Mutating an antibody Fv against Cas2

The starting design is an antibody Fv modelled against the CRISPR-associated endoribonuclease Cas2, with VH lying mostly across helices and VL reaching the neighbouring strands and loops. All structures and binding effects here are computed rather than measured.

Target sequence: MKNYNFAYVFYDIGDKESEVGKRRVTKVFKICKKYFLHHQKSVFKGEITPANFIKFESEIKKVTDKNLDTITILRLFRQTDVKEIIIGENDSDKIFL

Starting design: VH: QVQLQESGPGLVKPSETLSLTCTVSGFSDDDYAWHWVRQAPGKGLEWLGVIADEDTAAYNTPFTSRLTISVDTSKNQFSLKLSSVTAADTAVYYCARGDPDDNWHWGQGTLVTVSS VL: EIVLTQSPDFQSVTPKEKVTITCRASQSLSKFLHWYQQKPDQSPKLLIKHISELQSGIPSRFSGSGSGTDFTLTINSLEAEDAATYYCQQGLQFPLTFGQGTKLEIK

Folding the sequences together gives this model.
């Protein structure tokens, strides 16, 4: 198992207007909040241990639809492997569809 | 309250397969990672591996060829099989549940002796 | 693999005295350094997680500190019930590893 201790998670849930799609959005958001910090919109980031990452991956696979949803995960060895630039203010408390 | 209990044979012959089961009671949520750790008599703790689901497991490097961890959610059980054992595999074996906040809940441990 | 080296391996201590146990990691751990207590014939018990977070039900005489590669478990006024073996453990990388242990005995 490779030891990446930081990740960005980007998700795009399909069929968001349906009740099934809305429930998937809510479930994905809840799982991401368990393991990561909400960055913006459908973007999460944070430090994560490899034990927690395998659990996160397992949980996400159980609630997403491989034909409708896209989950992109950028794994880094550490946060300092990327230079993050933020322009504007960020309201990470909002729930994003 | 979650409780974990290891079970299996206390004596295993050299070259055979050590097989243990961890039974989990009091909780059925699958938010957790399931670890095996062992401790040779008078020695320290050694992490063996972890499983989250049937497709998501990791093993300590010396054990990758001999160790299989599996889970059966219908029985609230996860298992360890260690093949080709020697006397060096004599230890107390612990199962443990890890949550996302790095809390671990340990079983009581079971001694397995490898001897002819 | 991250090696955790504890010091001392063994210490015999008079009750009420302060005890300090160190854990040195072969590389920086971020916050993922934890301390366990193990009494004879018992499973390990989590005392402190994330360097300094004292667990519920653990006496306040226990504390943890440190950063980077150097970490310390302190027992400010040793009680007889604290006789045990203490392990540091890192959760930063697989394989998860433990220190070799520090055995405390009461004089």
């Amino acid at each position: 198992m490779k030891n990446y201790n930081f990740a960005y998670v980007f998700y795009d849930i399909g069929d968001k207007e349906s009740e099934v799609g809305k429930r998937r959005v809510t479930k994905v958001f809840k799982i991401c909040k368990k393991y990561f910090l909400h960055h913006q919109k459908s973007v999460f980031k944070g430090e994560i241990t490899p034990a927690n990452f395998i659990k996160f991956e397992s949980e996400i696979k159980k609630v997403t639809d491989k034909n409708l949803d896209t989950i992109t995960i950028l794994r880094l060895f550490r946060q300092t492997d990327v230079k993050e630039i933020i322009i504007g203010e960020n309201d990470s408390d909002k729930i994003f569809l | 309250q979650v409780q974990l209990q290891e079970s299996g044979p206390g004596l295993v012959k050299p070259s055979e397969t050590l097989s243990l089961t961890c039974t989990v009671s009091g909780f059925s949520d699958d938010d957790y990672a399931w670890h095996w750790v062992r401790q040779a008599p008078g020695k320290g703790l050694e992490w063996l591996g972890v499983i989250a689901d049937e497709d998501t497991a990791a093993y300590n490097t010396p054990f990758t060829s001999r160790l299989t961890i599996s889970v059966d959610t219908s029985k609230n059980q996860f298992s360890l099989k260690l093949s080709s054992v020697t006397a060096a595999d004599t230890a107390v074996y612990y199962c443990a549940r890890g949550d996302p906040d790095d809390n671990w809940h340990w079983g009581q441990g079971t001694l397995v002796t490898v001897s002819s | 693999e991250i090696v955790l080296t504890q010091s001392p391996d063994f210490q015999s201590v008079t009750p009420k005295e302060k005890v300090t146990i160190t854990c040195r990691a072969s590389q920086s751990l971020s916050k993922f350094l934890h301390w366990y207590q193990q009494k004879p014939d018992q499973s390990p018990k989590l005392l402190i997680k994330h360097i300094s977070e004292l667990q519920s039900g653990i006496p306040s005489r226990f504390s943890g500190s440190g950063s980077g590669t150097d970490f310390t478990l302190t027992i400010n006024s040793l009680e007889a019930e604290d006789a045990a073996t203490y392990y540091c453990q890192q959760g930063l990388q697989f394989p998860l590893t433990f220190g070799q242990g520090t055995k405390l005995e009461i004089k």

Numbering is sequential along each chain, and residues without a VH or VL label belong to the target. VH covers I54, hydrogen bonds to N52, K55 and S58, and forms salt bridges with K34 and K62. VL meets M1, N3 and N5 at the N-terminus, along with E47, T49, P50 and A51. Each trial is built on and compared with the current lead, initially this design.

Trial 1. The mutation is F to Y at VL position 94, in CDR-L3, where the ring rests against M1, P50 and A51 and the backbone hydrogen bonds to N3. Predicted binding is greatly weakened. No reliable pose emerges, but my guess is that this nonpolar patch has no comfortable place for an added hydroxyl.

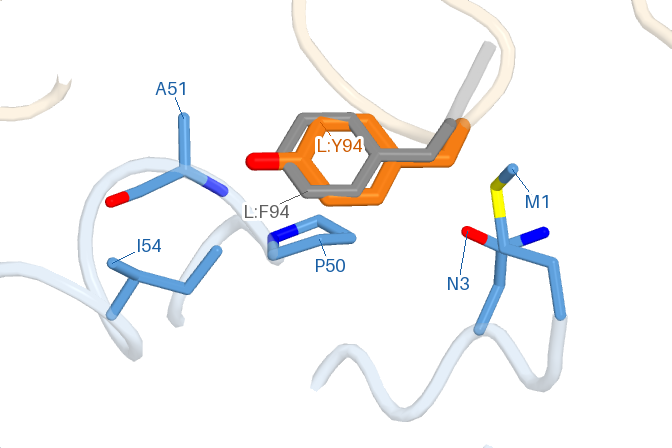
F to Y at VL position 94, with the old side chain gray, the new one orange, and target M1, N3, P50, A51 and I54 blue. Here and below, any dashes link polar atoms that lie close in one sampled model; only those that persist from model to model count as bonds in the text.

Trial 2. D to H at VH position 53 replaces a CDR-H2 residue that hydrogen bonds to helical S58. I'd call it neutral for predicted binding, so the current lead stays. Histidine only grazes S58, which suggests that the hydrogen bond contributes little.

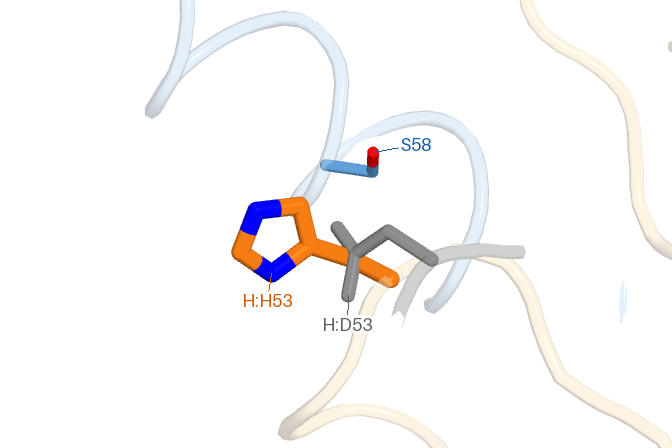
D to H at VH position 53, beside target S58.

Trial 3. G to H at VL position 91 comes with F to E at VL position 94. The glycine brushes T49 and P50, while the phenylalanine covers M1, P50 and A51. The pair seems to hurt modelled binding badly, leaving no trustworthy pose. Crowding and a buried charge are both plausible causes, and I can't separate them.

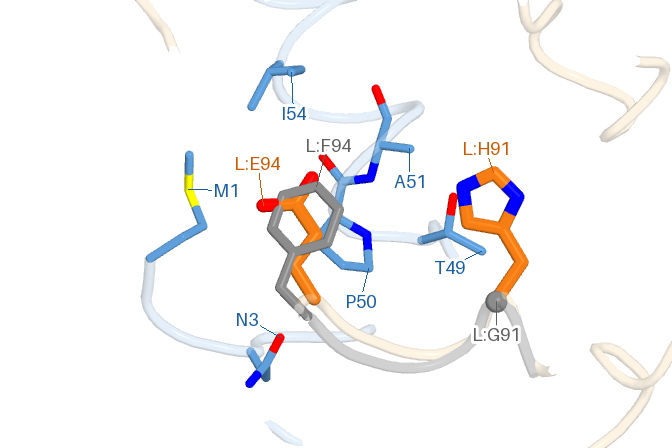
G to H at VL position 91 and F to E at VL position 94, laid onto the earlier pose with target M1, N3, T49, P50, A51 and I54.

Trial 4. D to K at VH position 30 reverses a CDR-H1 charge. The aspartate has a salt bridge with K62 and a backbone hydrogen bond to K55. The substitution is about neutral for predicted affinity and isn't kept. Lysine trades both contacts for a backbone hydrogen bond to K62, so the salt bridge looks dispensable.

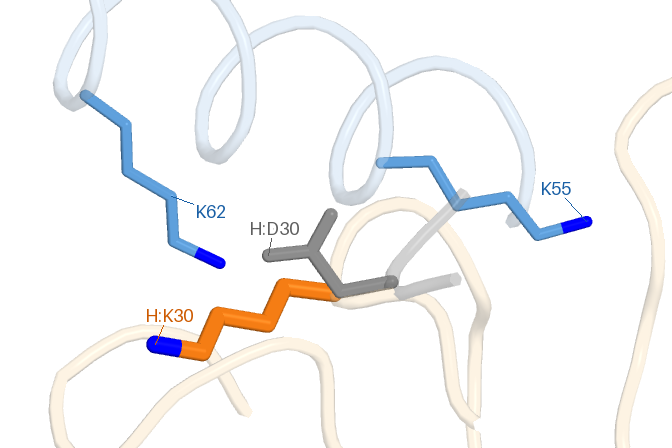
D to K at VH position 30, near target K55 and K62.

Trial 5. A to V at VH position 52 is paired with F to Y at VL position 32, in CDR-L1. The alanine touches I54, and the phenylalanine lies against E47 and T49. Computed binding is essentially unchanged, so neither carries forward. Valine reaches K55 as well as I54, while tyrosine keeps only T49. The effects may be small or may cancel.

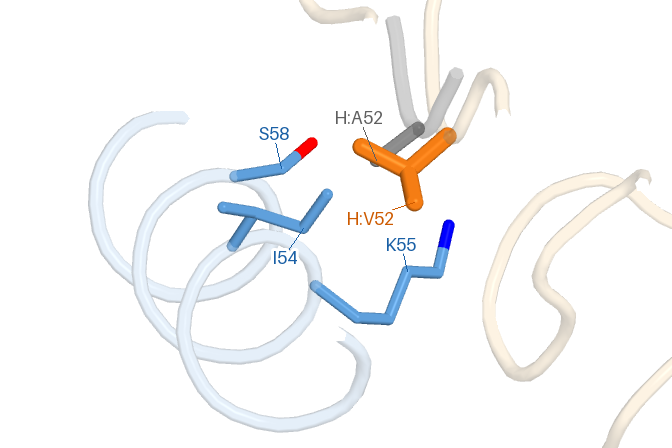
A to V at VH position 52, with target I54, K55 and S58.

Trial 6. F to R at VL position 94 swaps the ring on M1, P50 and A51 for a long, charged side chain. I'd call this a heavy loser for predicted binding. There is no dependable pose to inspect, but arginine probably pays too much to shed its water against that patch.

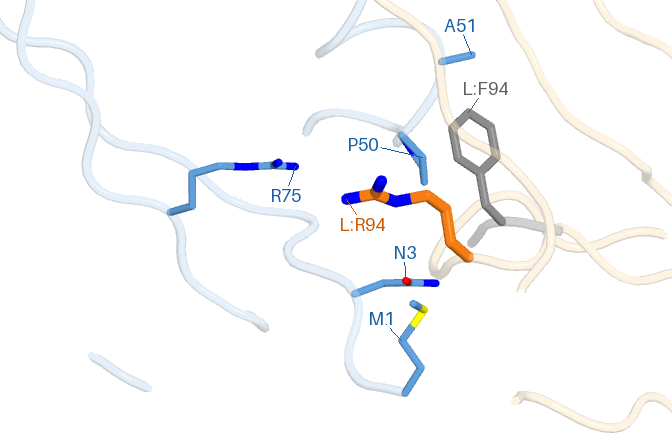
F to R at VL position 94, with target M1, N3, P50, A51 and R75.

Trial 7. F to D at VL position 32 and F to Y at VL position 94 alter the ring on E47 and T49 and the ring on M1, P50 and A51. Together they seem to hurt modelled binding severely, and the pose is uncertain. The tyrosine did similar damage alone in trial 1, so this says little about the aspartate.

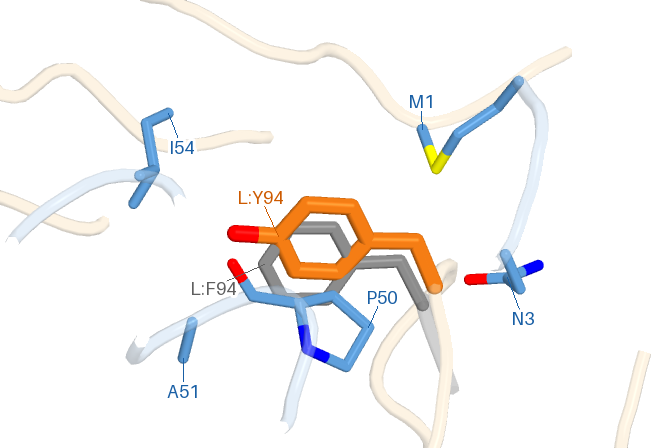
F to Y at VL position 94, with target M1, N3, P50, A51 and I54.

Trial 8. S to E at VL position 30 replaces the CDR-L1 serine that hydrogen bonds to E47 on a target strand. The substitution reduces predicted affinity. Two carboxylates now sit close together and likely repel. VL F32 also loses its packing against E47, as does VL L92 against N5.

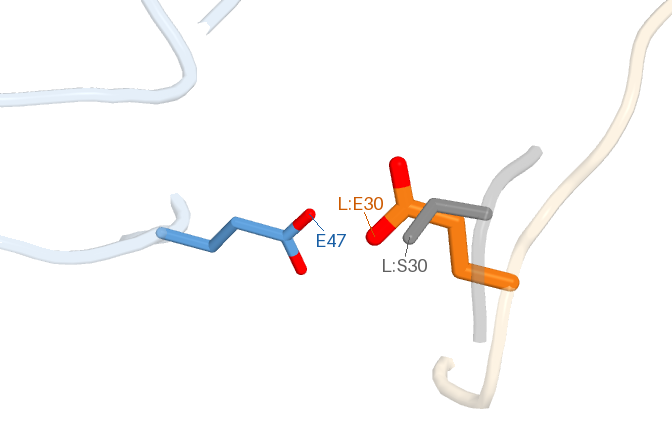
S to E at VL position 30, beside target E47.

Trial 9. F to N at VL position 94 puts a small amide where the ring meets M1, P50 and A51. Computed binding is weakened relative to the current lead. Asparagine retains M1, P50 and the backbone bond to N3 but misses A51, so it apparently fits without filling the site.

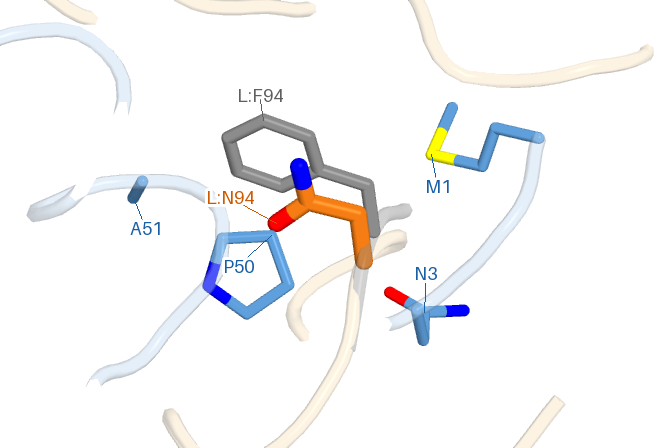
F to N at VL position 94, with target M1, N3, P50 and A51.

Trial 10. F to V at VL position 94 offers the same patch a short, branched hydrophobe. I'd call it a loser for predicted binding. Valine keeps the contacts asparagine did and likewise misses A51, suggesting that reach matters along with hydrophobicity.

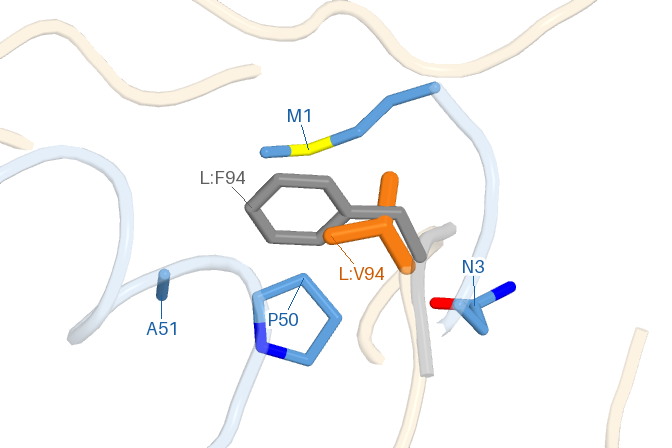
F to V at VL position 94, with target M1, N3, P50 and A51.

Trial 11. F to L at VL position 32 makes the side chain on E47 and T49 aliphatic. This seems to hurt modelled binding. Leucine holds T49 alone, and VL S30 loses its hydrogen bond to E47. A flat ring may help seat this loop against the strand.

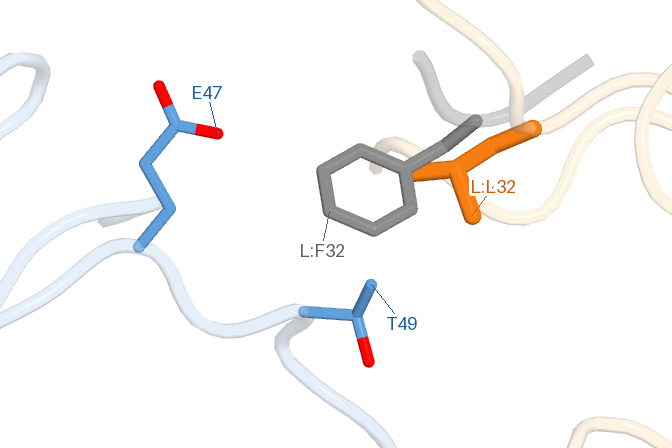
F to L at VL position 32, near target E47 and T49.

Trial 12. L to F at VL position 92 enlarges a CDR-L3 residue that leans on N5 and makes a backbone hydrogen bond to it. The substitution enhances predicted affinity, and this becomes the current lead. Both contacts persist, VL Q93 gains a hydrogen bond to N5, and VL F94 picks up I54 as VH V50 lets go of it. The ring plausibly settles the loop more snugly against the target.

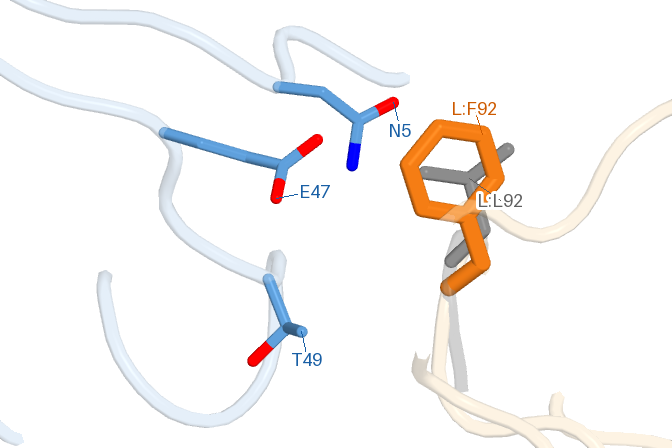
L to F at VL position 92, with target N5, E47 and T49.

Trial 13. Y to V at VH position 59 accompanies S to Y at VL position 30. The old tyrosine skims M1, and the serine hydrogen bonds to E47. Predicted binding is greatly weakened. Valine still skims M1, but the new tyrosine finds no stable partner and VL F32 loses E47. I suspect the VL mutation, though it isn't isolated.

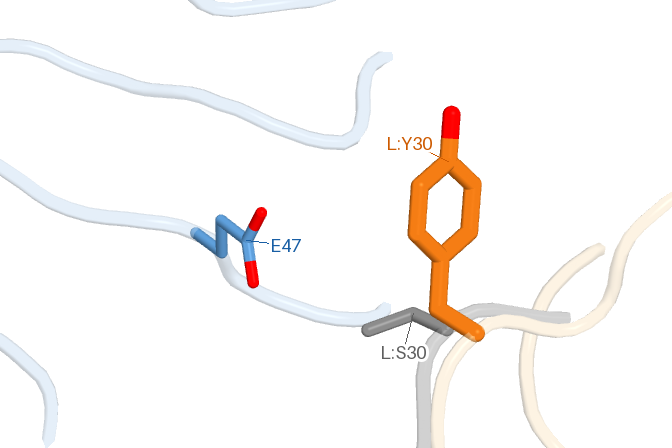
S to Y at VL position 30, with target E47.

Trial 14. D to T at VH position 99 removes a charge from a CDR-H3 residue in marginal contact with N52. I'd call it neutral for computed binding, and it isn't kept. Threonine is just as peripheral, which probably explains the indifference.

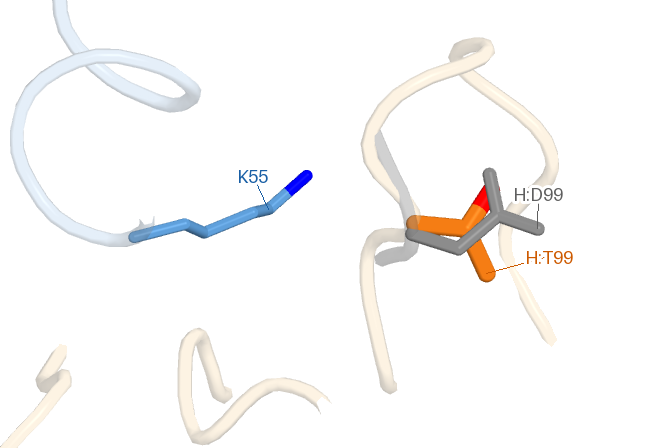
D to T at VH position 99, near target K55.

Trial 15. F to S at VL positions 92 and 94 removes the ring on N5 and the ring on M1, P50, A51 and I54. The pair seems to hurt predicted binding. Both backbone hydrogen bonds survive, but the packing at both positions goes, as do the bonds from VL S30 to E47 and VL Q93 to N5. Backbone bonding apparently can't make up the difference.

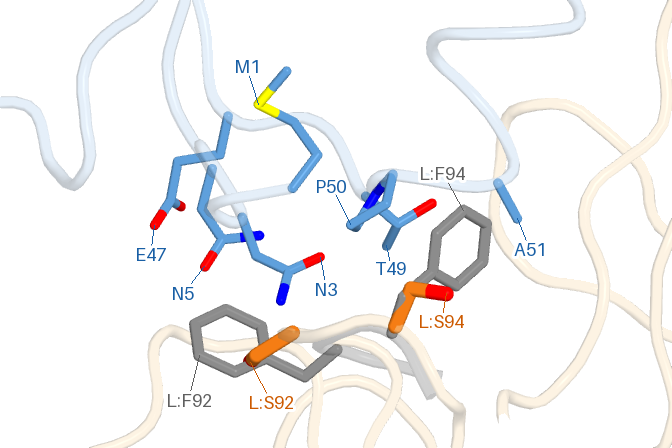
F to S at VL positions 92 and 94, with target M1, N3, N5, E47, T49, P50 and A51.

Trial 16. D to N at VH position 99 turns the acid that brushes N52 into an amide. The substitution is about neutral for expected affinity, so the current lead stands. Asparagine lies against K55, while VH P100 trades K34, Y35 and its backbone bond to N52 for packing against A51 and N52. That looks like an even exchange.

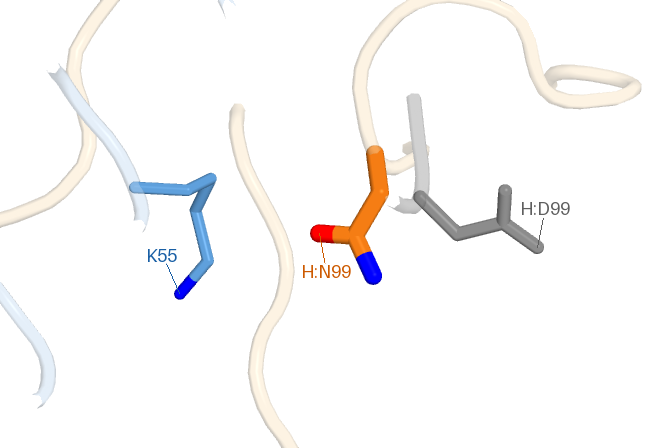
D to N at VH position 99, near target K55.

Trial 17. A to L at VH position 33, in CDR-H1, comes with F to Y at VL position 32. The alanine hardly reaches K55, and the phenylalanine contacts E47 and T49. Predicted binding is improved, and both mutations join the current lead. Leucine nestles against A51, I54 and K55, while tyrosine keeps only T49. Filling space along the helix is the likelier cause, since the tyrosine was part of a neutral pair in trial 5, but neither is tested alone.

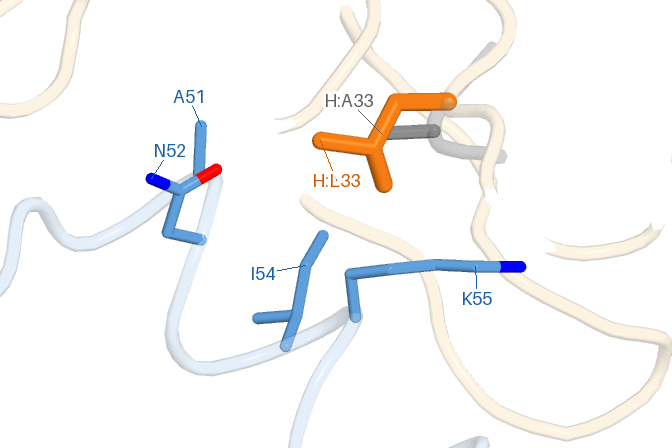
A to L at VH position 33, with target A51, N52, I54 and K55.

Trial 18. D to E at VH position 30 is combined with E to D at VH position 54. The first old residue makes a backbone hydrogen bond to K55, and the second has no consistent contact. I'd call the pair neutral for predicted binding, and neither is kept. VH E30 has no lasting contact, VH D54 grazes S58 and K61, and VH D31 switches its salt bridge from K34 to K62. These polar contacts appear interchangeable.

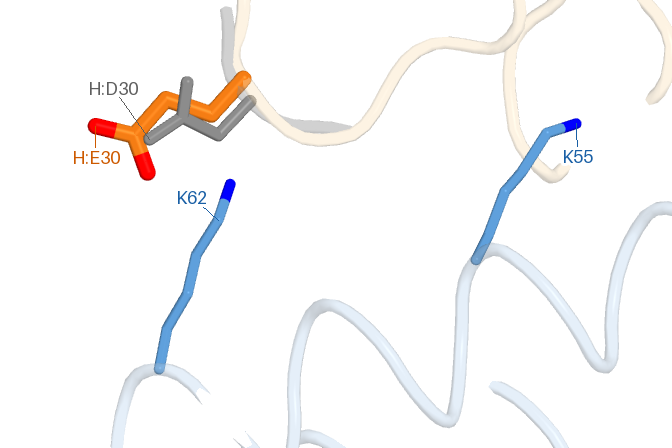
D to E at VH position 30, with target K55 and K62.

The best design overall comes from trial 17 and carries A to L at VH position 33, F to Y at VL position 32 and L to F at VL position 92. It is predicted to bind far better than the start, with a confidently modelled interface.

Final design: VH: QVQLQESGPGLVKPSETLSLTCTVSGFSDDDYLWHWVRQAPGKGLEWLGVIADEDTAAYNTPFTSRLTISVDTSKNQFSLKLSSVTAADTAVYYCARGDPDDNWHWGQGTLVTVSS VL: EIVLTQSPDFQSVTPKEKVTITCRASQSLSKYLHWYQQKPDQSPKLLIKHISELQSGIPSRFSGSGSGTDFTLTINSLEAEDAATYYCQQGFQFPLTFGQGTKLEIK

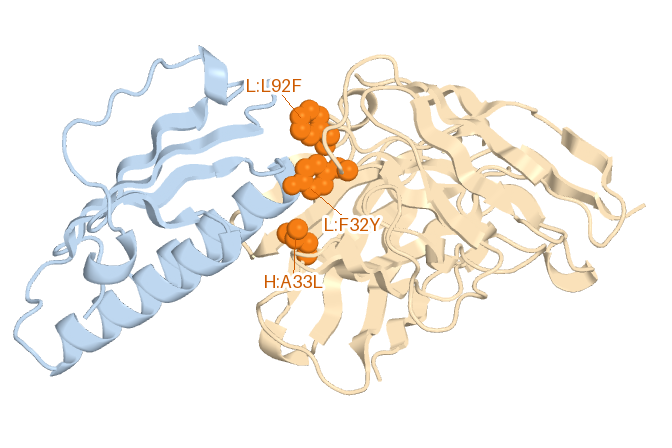
The final complex, with the target pale blue, the binder pale orange and the side chains that differ from the start as orange spheres.

So what does Cas2 want from a binder? The predictions favor phenylalanine at VL position 94, over M1, P50 and A51, and another at VL position 92, against N5. They also favor an aromatic ring at VL position 32, beside T49, and a small hydrogen bond donor, serine, at VL position 30, facing E47. Leucine at VH position 33 appears to suit the helix around I54, at least alongside VL Y32.

The acids at VH positions 30, 53 and 99 tolerate the replacements tried, without predicted gain. What the predictions disfavor is a negative charge facing E47, possibly bulk at VL position 30, and a smaller, charged or more polar side chain at VL position 94, even one as similar as tyrosine.